Client: Which surface of my target, a YciI family protein from Runella, does this antibody Fv cover?

Target: MLYVIHAYDYTDAEALERRMTARPHHLEGAKTLKENGNFVMGGALLDPEGKMIGSMMVVDFDTEDQMNQWLHNDPYVTGKVWERIDAKPFRKADV

Starting Fv: VH: EVQLVESGGGLVQPGGSLRLSCAASGFTLSNYPMSWVRQAPGKGLEWVSVILFFGITHYADSVKGRFTISRHNSKNTLYLQMNSLRAEDTAVYYCARKLISSIVWGQGTTVTVSS VL: DIVMTQSPSFLSASVGDRVTITCRASQGVNRFHLAWYQQKPGKAPKLLIYAATNLKSGVPSRFSGSGSGTEFTLTISSLQPEDFATYYCQQEDKQFRSTFGQGTKLEIK

Predicted complex (target, then binder):
């Protein structure tokens, strides 16, 4: 099952510092997801000025419980980078 | 199976020191945020400390400067070094692995600070 | 630190009653890091509700959570004998500091 995740960063004065601290570990986690076949795509959400305001990921897990076990331990979650997270089951359009 | 087992509690005099241990099994401890939470007899829950991924630590104001959270990765064990103990530190101490939607607790270990 | 104040601190109720417990924060808290726990004597707390409104797997549907900002509620729609326990709210802030409410003891009338 595919899942689409939209996550939005905290906006406080220290939010960018937390993101930069967690980022190497977040990227290492994404490499592990890719090696395990769980990563489809992902990247930063930007405001109109090109500033990072969040993240989007599409991931593939056999169960929602497996997806949540990964998601809730992502360094951006445990490191207080993402303030709000929305995860939904997802189906790619056949085009 | 994910499991946490605390040890090292006991009776100690005011001003004394004690080190609590929390042995983890079924997961790699250093990949998760790990916490200590305590509960004084007949009282509510009080968060004590957390160690995050990367090893960054945070403490409740009531214990800052006296307690140190740490881990030993090859032993898969969390520690709480408690110095300058006071009577109000008397409690059951739990280690926990807490995420947004889940928590794993140990059974708790009792610390009594008394003359 | 963000102070979490529960009301009531003590509640006596009968099986079948509807119960509401409130938790008020001294400043706004992120609802995604707001949790409710149940604790019975001699046992570690049990997670009931996470992210203010989400029912933990295996928790009966008579439990529900609501709220945002500074005020949150736990509701038990029809009390059962196994629900007599102490209940705690908890928040975790962006400085990685956590605080619990003082607890609400729910006893059989």
């Amino acid at each position: 099952m595919l899942y689409v995740i939209h996550a939005y960063d905290y906006t406080d004065a220290e939010a960018l510092e937390r993101r930069m601290t967690a980022r190497p570990h977040h990227l290492e986690g994404a490499k592990t997801l890719k090696e395990n076949g769980n990563f489809v795509m992902g990247g930063a959400l930007l405001d109109p000025e090109g500033k990072m305001i969040g993240s989007m990921m599409v991931v593939d897990f056999d169960t929602e419980d497996q997806m949540n076990q990964w998601l809730h331990n992502d360094p951006y979650v445990t490191g207080k980078v993402w303030e709000r997270i929305d995860a939904k089951p997802f189906r790619k359009a056949d085009v | 199976e994910v499991q946490l087992v605390e040890s090292g509690g006991g009776l100690v005099q005011p001003g004394g020191s004690l080190r609590l241990s929390c042995a983890a099994s079924g997961f790699t401890l250093s990949n998760y945020p790990m916490s200590w939470v305590r509960q004084a007899p007949g009282k509510g829950l009080e968060w004590v400390s957390v160690i995050l991924f990367f090893g960054i630590t945070h403490y409740a104001d009531s214990v800052k400067g006296r307690f140190t959270i740490s881990r030993h990765n090859s032993k898969n064990t969390l520690y709480l070094q408690m110095n300058s103990l006071r009577a109000e530190d008397t409690a059951v101490y739990y280690c926990a692995r807490k995420l947004i939607s889940s928590i794993v607790w140990g059974q708790g270990t009792t610390v009594t600070v008394s003359s | 630190d963000i102070v979490m104040t529960q009301s009531p601190s003590f509640l006596s109720a009968s099986v079948g009653d509807r119960v509401t417990i409130t938790c008020r924060a001294s400043q706004g808290v992120n609802r995604f890091h707001l949790a409710w726990y149940q604790q019975k004597p001699g046992k570690a707390p049990k997670l009931l509700i996470y992210a203010a409104t989400n029912l933990k797997s295996g928790v009966p549907s008579r439990f529900s959570g609501s709220g945002s900002g500074t005020e949150f509620t736990l509701t038990i729609s029809s009390l059962q004998p196994e629900d007599f326990a102490t209940y705690y709210c908890q928040q975790e802030d962006k400085q990685f500091r956590s605080t619990f409410g003082q607890g609400t003891k729910l006893e059989i009338k």

Consultant: The heavy chain lies over helical stretches around His25, His72 and Thr78 of the target, while the light chain reaches Arg18, the loop residues Tyr10 and Lys80, and a neighbouring strand. Numbering is sequential along each chain, and residues not marked heavy or light are the target's. All structures and outcomes here are computed predictions, untested by experiment.

Client: In CDR-L3, light Asp93 grazes Lys80, and light Phe96 rests against Arg18, Gly79 and Lys80. Is the effect of light D93L/F96L on affinity positive, negative or null?

Consultant: Strongly negative, by prediction. No reliable pose emerges, so the starting design remains the current lead. Leucine may be a poor substitute for a flat ring against those long side chains, but the lost acid could also matter.

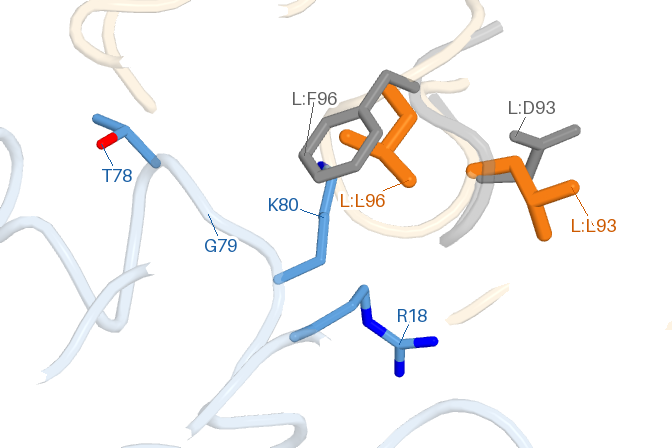
Light D93L/F96L overlaid on the earlier pose near Arg18, Gly79 and Lys80, with old side chains gray, new ones orange and target residues blue. Only one of the repeated predictions is pictured each time, with dashes for its possible hydrogen bonds; some don't hold up in repeat predictions, and the text doesn't count them.

Client: Heavy Phe54 in CDR-H2 touches Thr21, Ala22 and His25, and heavy Ser101 in CDR-H3 hydrogen-bonds to His72. Does heavy F54L/S101V reduce affinity?

Consultant: No, predicted affinity stays about level, and the current lead stands. Heavy Leu54 reaches only Thr21, heavy Val101 lies against Gln69, His72 and Asn73, and heavy Ile100 loses its contacts. Neither the ring nor the hydroxyl seems essential.

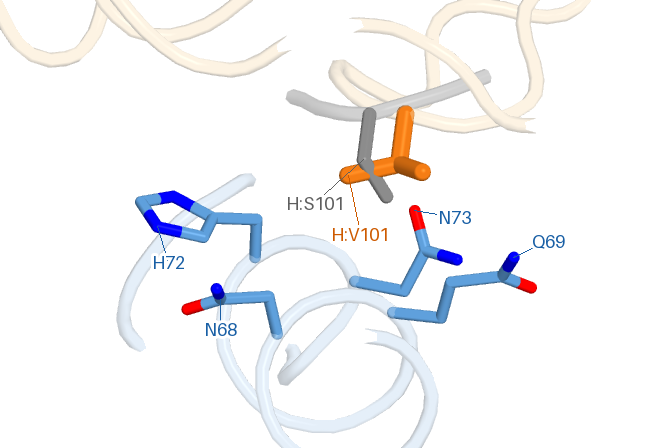
Heavy S101V beside Gln69, His72 and Asn73, with the old binder overlaid on the new pose.

Client: Would heavy F54H/light K94F disrupt binding? They replace that same ring and a CDR-L3 lysine lying against Tyr10 and Asp12.

Consultant: Yes, predicted binding is badly disrupted, with no dependable pose. A lysine plausibly suits the acidic Asp12 better than phenylalanine does, though the two swaps can't be separated.

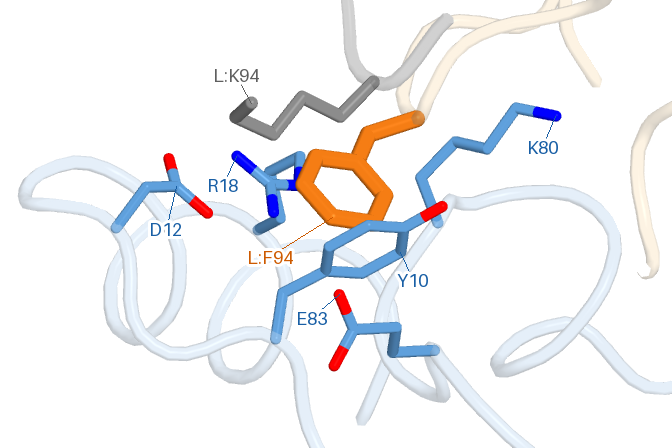
Light K94F overlaid on the earlier pose near Tyr10, Asp12 and Arg18.

Client: Light Glu92 in CDR-L3 forms a salt bridge with Lys80. Does the light E92T variant hold on as well as before?

Consultant: No, it is predicted to hold on far less well, and its placement is uncertain. Threonine is shorter and uncharged, so the missing salt bridge is the likely cause.

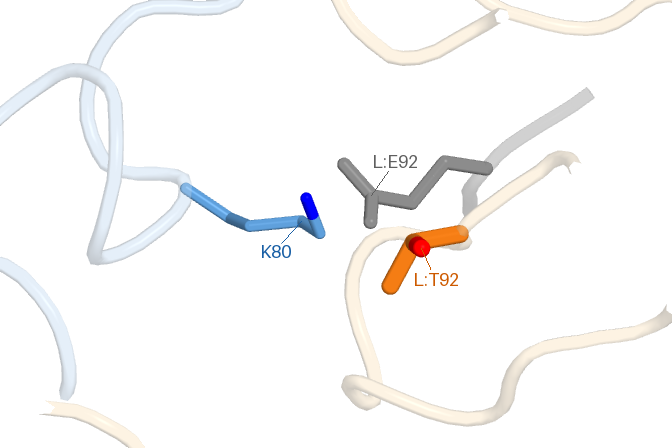
Light E92T beside Lys80.

Client: Can I order light E92Y, putting a larger residue in place of that Lys80 partner, without worrying about losing binding?

Consultant: No, binding is expected to drop sharply, again without a credible pose. Tyrosine offers reach and a hydroxyl but no charge. With both a smaller and a larger neutral residue faring poorly, the carboxylate appears to be what counts.

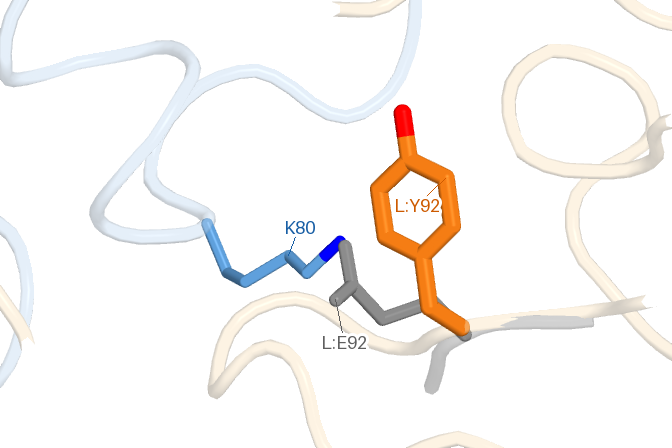
Light E92Y overlaid on the earlier pose beside Lys80.

Client: Heavy Pro33 in CDR-H1 sits against Thr78, and heavy Ile56 in CDR-H2 just brushes Thr21. Would heavy P33N/I56N bind less well than the current lead?

Consultant: No, it is predicted to bind better and becomes the current lead. Heavy Asn33 hydrogen-bonds to the backbone of Thr78, while heavy Asn56 makes no lasting contact. An amide can donate a bond that proline cannot, which may explain the gain, although neither swap is tested alone.

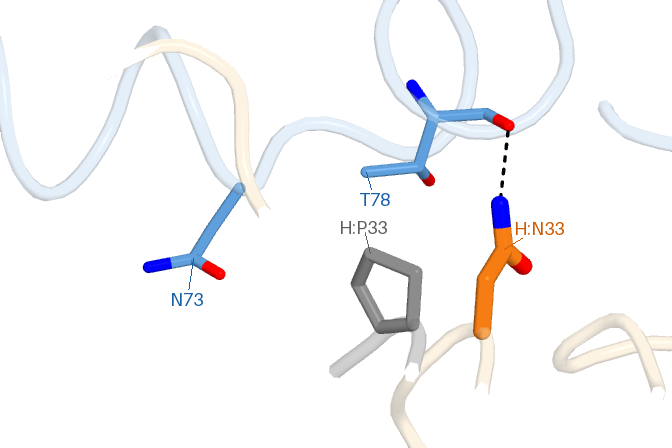
Heavy P33N near Asn73 and Thr78.

Client: Heavy Ile103 in CDR-H3 has no steady contact with the target. Which way does heavy I103S move affinity, if at all?

Consultant: The predicted effect is about null, so it isn't kept. The serine also stays clear of the target. Nearby, heavy Ile100 gains a backbone hydrogen bond to Asn73 and heavy Ser101 trades His72 for Gln69, changes that may cancel out.

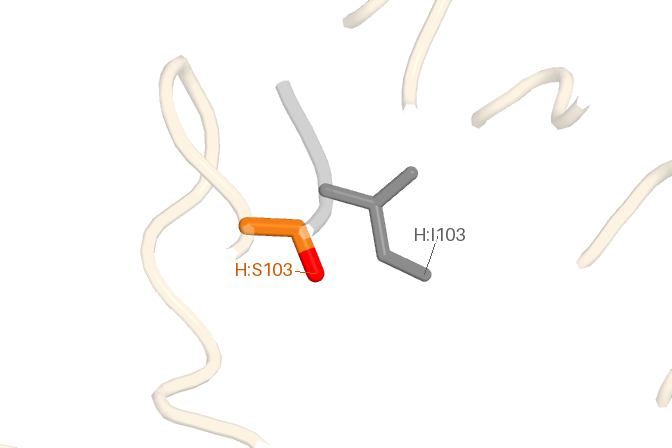
Heavy I103S, with no target residue close enough to draw.

Client: Heavy Leu99, also in CDR-H3, leans on Asn73. Does heavy L99F reduce affinity?

Consultant: Yes, predicted affinity falls. The phenylalanine still touches only Asn73, and light His33 regains packing against Lys80, so the contacts don't explain the decline. The ring may simply fit the loop less comfortably.

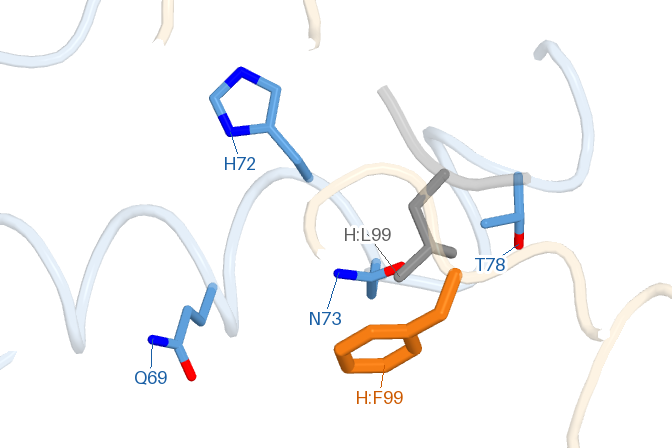
Heavy L99F near Gln69, His72, Asn73 and Thr78.

Client: Heavy Asn33 has its bond to Thr78, and light Phe32 in CDR-L1 touches Ile85 on the strand. Would heavy N33L/light F32V disrupt binding?

Consultant: Yes, severely in the prediction, which settles on no clear pose. Leucine's side chain cannot hydrogen-bond, and valine may be too short to reach Ile85. Either could be responsible.

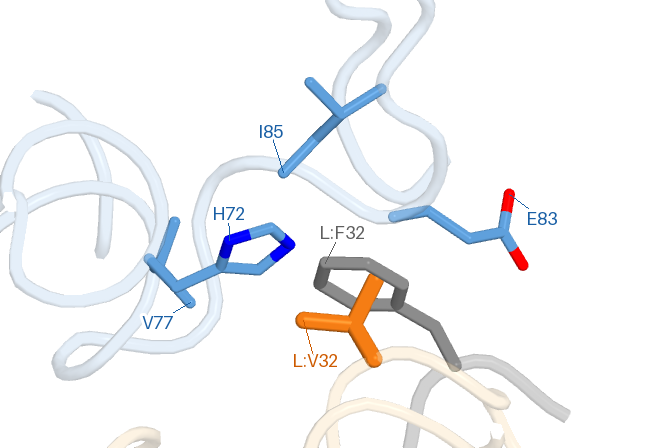
Light F32V near His72, Val77, Glu83 and Ile85.

Client: In CDR-H2, heavy Phe53 contacts His25, Pro75, Thr78 and Gly79, while heavy Phe54 now touches just Thr21. Does heavy F53I/F54Y hold on as well as the current lead?

Consultant: No, its predicted hold is weaker. Heavy Tyr54 spans Thr21, Ala22 and His25, but heavy Ile53 keeps only His25, and heavy Ser101 loses His72. One reading is that a broad ring wedged between the helical stretches is worth more than extra contact next door.

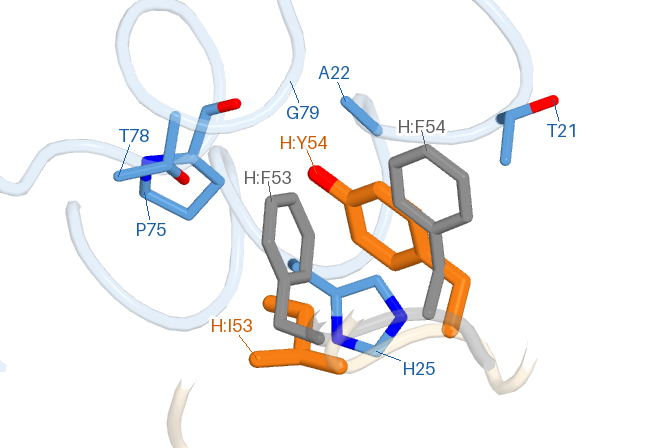
Heavy F53I/F54Y near Thr21, Ala22, His25, Pro75 and Thr78.

Client: Light Glu92 pairs with Lys80, and light Phe96 covers Arg18, Gly79 and Lys80. Can I order light E92G/F96Y without risking binding?

Consultant: No, expect a large drop, with no trustworthy pose. Removing the carboxylate could account for that alone, given the other swaps there, so this says little about the tyrosine.

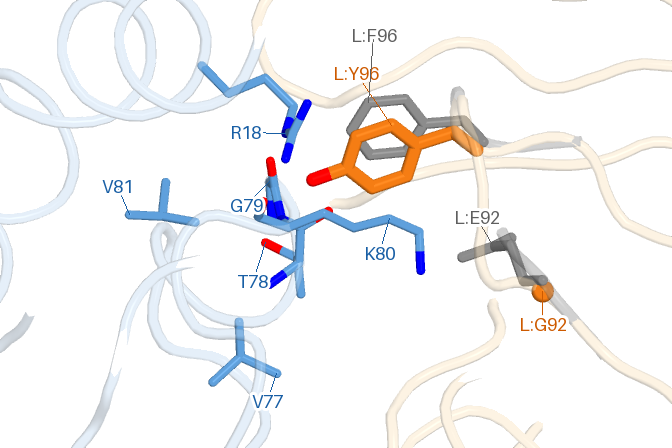
Light E92G/F96Y overlaid on the earlier pose near Arg18, Gly79 and Lys80.

Client: Would heavy N33D/light D93W bind less well? The asparagine bonds to Thr78's backbone, and the aspartate only skims Lys80.

Consultant: Yes, far less well by prediction, and the pose is unresolved. Aspartate would lack the amide's donor for a backbone carbonyl, while tryptophan adds bulk and removes an acid near Lys80. Both are plausible causes.

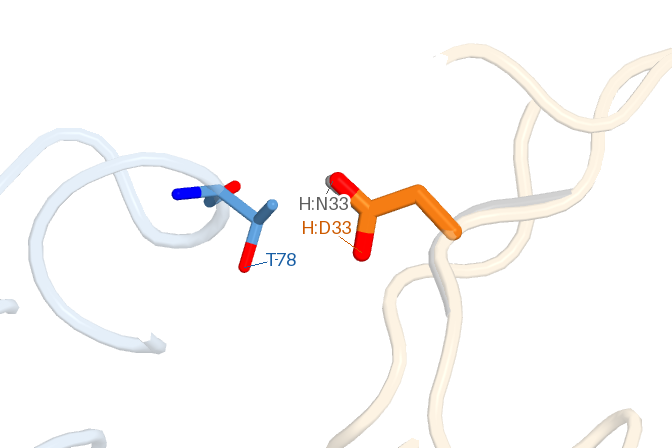
Heavy N33D overlaid on the earlier pose beside Thr78.

Client: Heavy Phe54 touches Thr21, and heavy Ile100 in CDR-H3 lies against His72 and Val77. Is the effect of heavy F54S/I100S positive, negative or null?

Consultant: Positive in the prediction, making this the current lead. Heavy Ser54 hardly reaches Thr21. Heavy Ser100 keeps His72 and bonds to Asn73 through its own backbone, heavy Ser101 shifts to Gln69, and heavy Phe53 gains Ala22 but loses Thr78. Smaller side chains may let the loops settle differently, though this candidate can't say which swap helps.

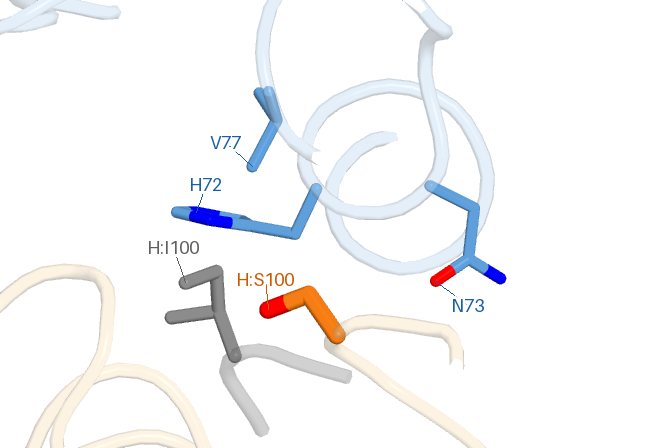
Heavy I100S near His72, Asn73 and Val77.

Client: Heavy Phe53 now meets Ala22, His25 and Gly79, and light Phe96 still meets Arg18, Gly79 and Lys80. Does heavy F53L/light F96Y reduce affinity?

Consultant: Yes, the predicted reduction is large. Heavy Leu53 retains only His25. Light Tyr96 hydrogen-bonds to the backbone of Gly79 and still touches Lys80, but lets go of Arg18. The new bond apparently can't make up for the packing lost across the two sites.

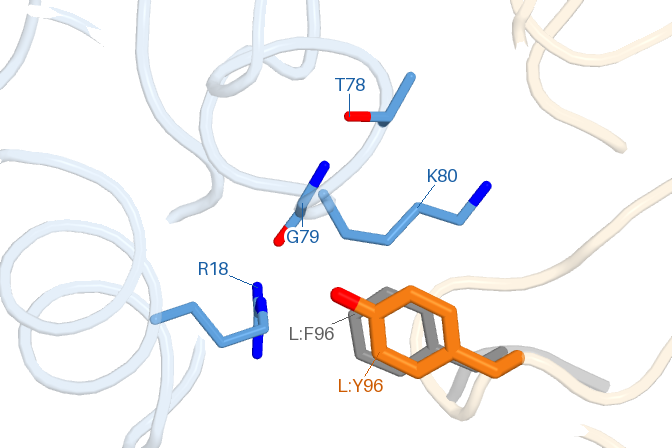
Light F96Y near Arg18, Thr78, Gly79 and Lys80.

Client: Heavy Ser100 touches His72 and has that backbone bond to Asn73. Would reverting it with heavy S100I disrupt binding?

Consultant: No, predicted binding looks undisturbed, and the current lead stays. Isoleucine keeps both contacts and adds Val77, while heavy Ser101 loses Gln69. Since either residue serves here, the earlier gain probably owes more to heavy F54S.

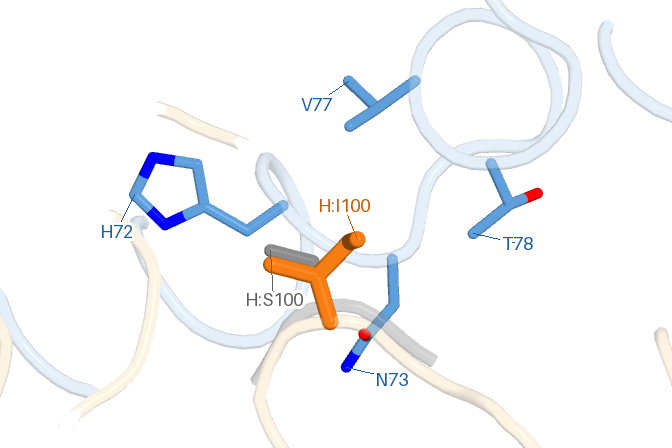
Heavy S100I near His72, Asn73, Val77 and Thr78.

Client: Light Tyr50, a framework residue, rests on His72, as heavy Ser100 does. Does heavy S100I/light Y50V still hold on as well?

Consultant: No, it is predicted to hold on less well. Light Val50 has no stable contact, and heavy Ile100 touches His72 and Val77 without the bond to Asn73. As heavy S100I alone is neutral, the likely cost is the tyrosine ring against the histidine.

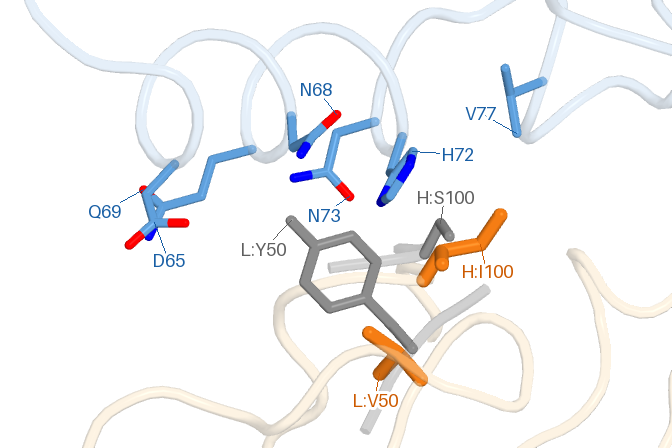
Heavy S100I/light Y50V near Gln69, His72, Asn73 and Val77.

Client: Heavy Lys98 in CDR-H3 makes no steady target contact, unlike heavy Ser100 at His72 and Asn73. Can I order heavy K98L/S100I without worrying about binding?

Consultant: Yes, predicted binding improves, and this becomes the current lead. Heavy Leu98 doesn't engage the target either, but heavy Ile100 now lies against Asn73, heavy Ser102 hydrogen-bonds to it, and heavy Phe53 regains Thr78. Heavy Leu99 and Ser101 give up contacts. With heavy S100I neutral alone, the leucine probably drives the gain, perhaps by reshaping the loop.

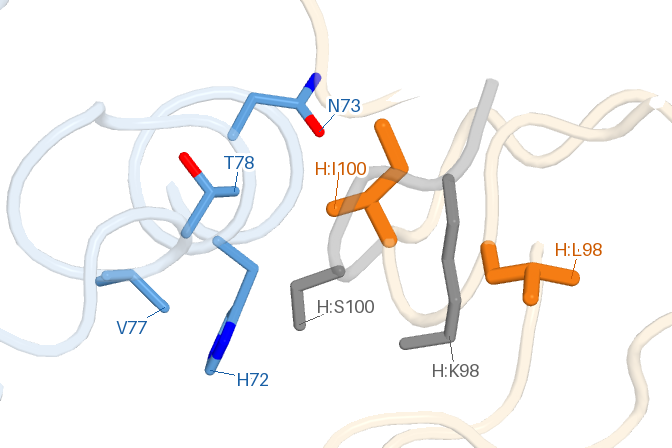
Heavy K98L/S100I near His72, Asn73, Val77 and Thr78.

Client: Heavy Ile103 is still clear of the target. On this background, would heavy I103S bind less well than the current lead?

Consultant: No, it is predicted to bind better, and it is kept. The serine makes no steady contact, and the only addition is light Ala51 against His72, which hardly explains the result. The same swap is neutral earlier, so its value seems to depend on the surrounding sequence.

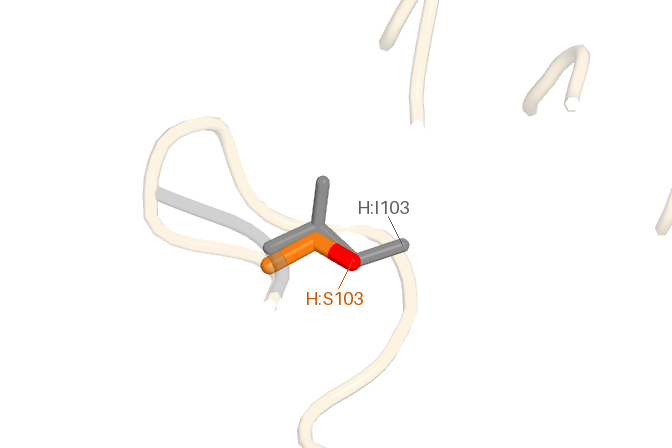
Heavy I103S, with no target residue near enough to be shown.

Client: Which design comes out best overall?

Consultant: That one. It carries heavy P33N/F54S/I56N/K98L/I103S with the light chain unchanged, has a confidently modelled interface, and is predicted to bind far better than the start.

Final Fv: VH: EVQLVESGGGLVQPGGSLRLSCAASGFTLSNYNMSWVRQAPGKGLEWVSVILFSGNTHYADSVKGRFTISRHNSKNTLYLQMNSLRAEDTAVYYCARLLISSSVWGQGTTVTVSS VL: DIVMTQSPSFLSASVGDRVTITCRASQGVNRFHLAWYQQKPGKAPKLLIYAATNLKSGVPSRFSGSGSGTEFTLTISSLQPEDFATYYCQQEDKQFRSTFGQGTKLEIK

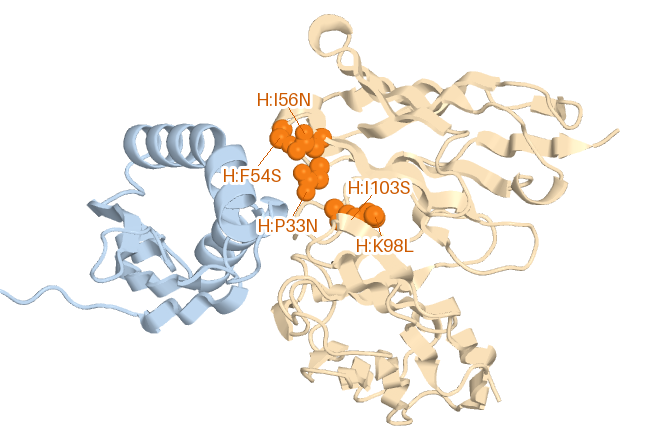
The whole final complex, with the target pale blue, the binder pale orange and side chains that differ from the start as orange spheres.

Client: So what does this target want from a binder?

Consultant: The predictions most clearly favor an acid facing Lys80, supplied by light Glu92. They also favor aromatic rings: heavy Phe53 across Ala22, His25, Pro75, Thr78 and Gly79, light Phe96 over Arg18, Gly79 and Lys80, light Phe32 against His72, Arg84 and Ile85, and light Tyr50 on His72. Of those, only the tyrosine's contribution is reasonably well isolated.

Polar partners complete the modelled interface, with heavy Asn33 bonding to Thr78's backbone, light Asn30 bonding to Tyr10 and Glu83's backbone, and light Lys94 beside Asp12. Heavy position 54 can be small, and heavy 100 accepts serine or isoleucine. Leucine at heavy 98 and serine at heavy 103 appear to help indirectly.

On these predictions, avoid neutral residues at light 92, aliphatic replacements for those rings, and phenylalanine at heavy 99. Be wary too of replacing heavy Asn33, light Asp93 or light Lys94, though those losses all come from paired swaps.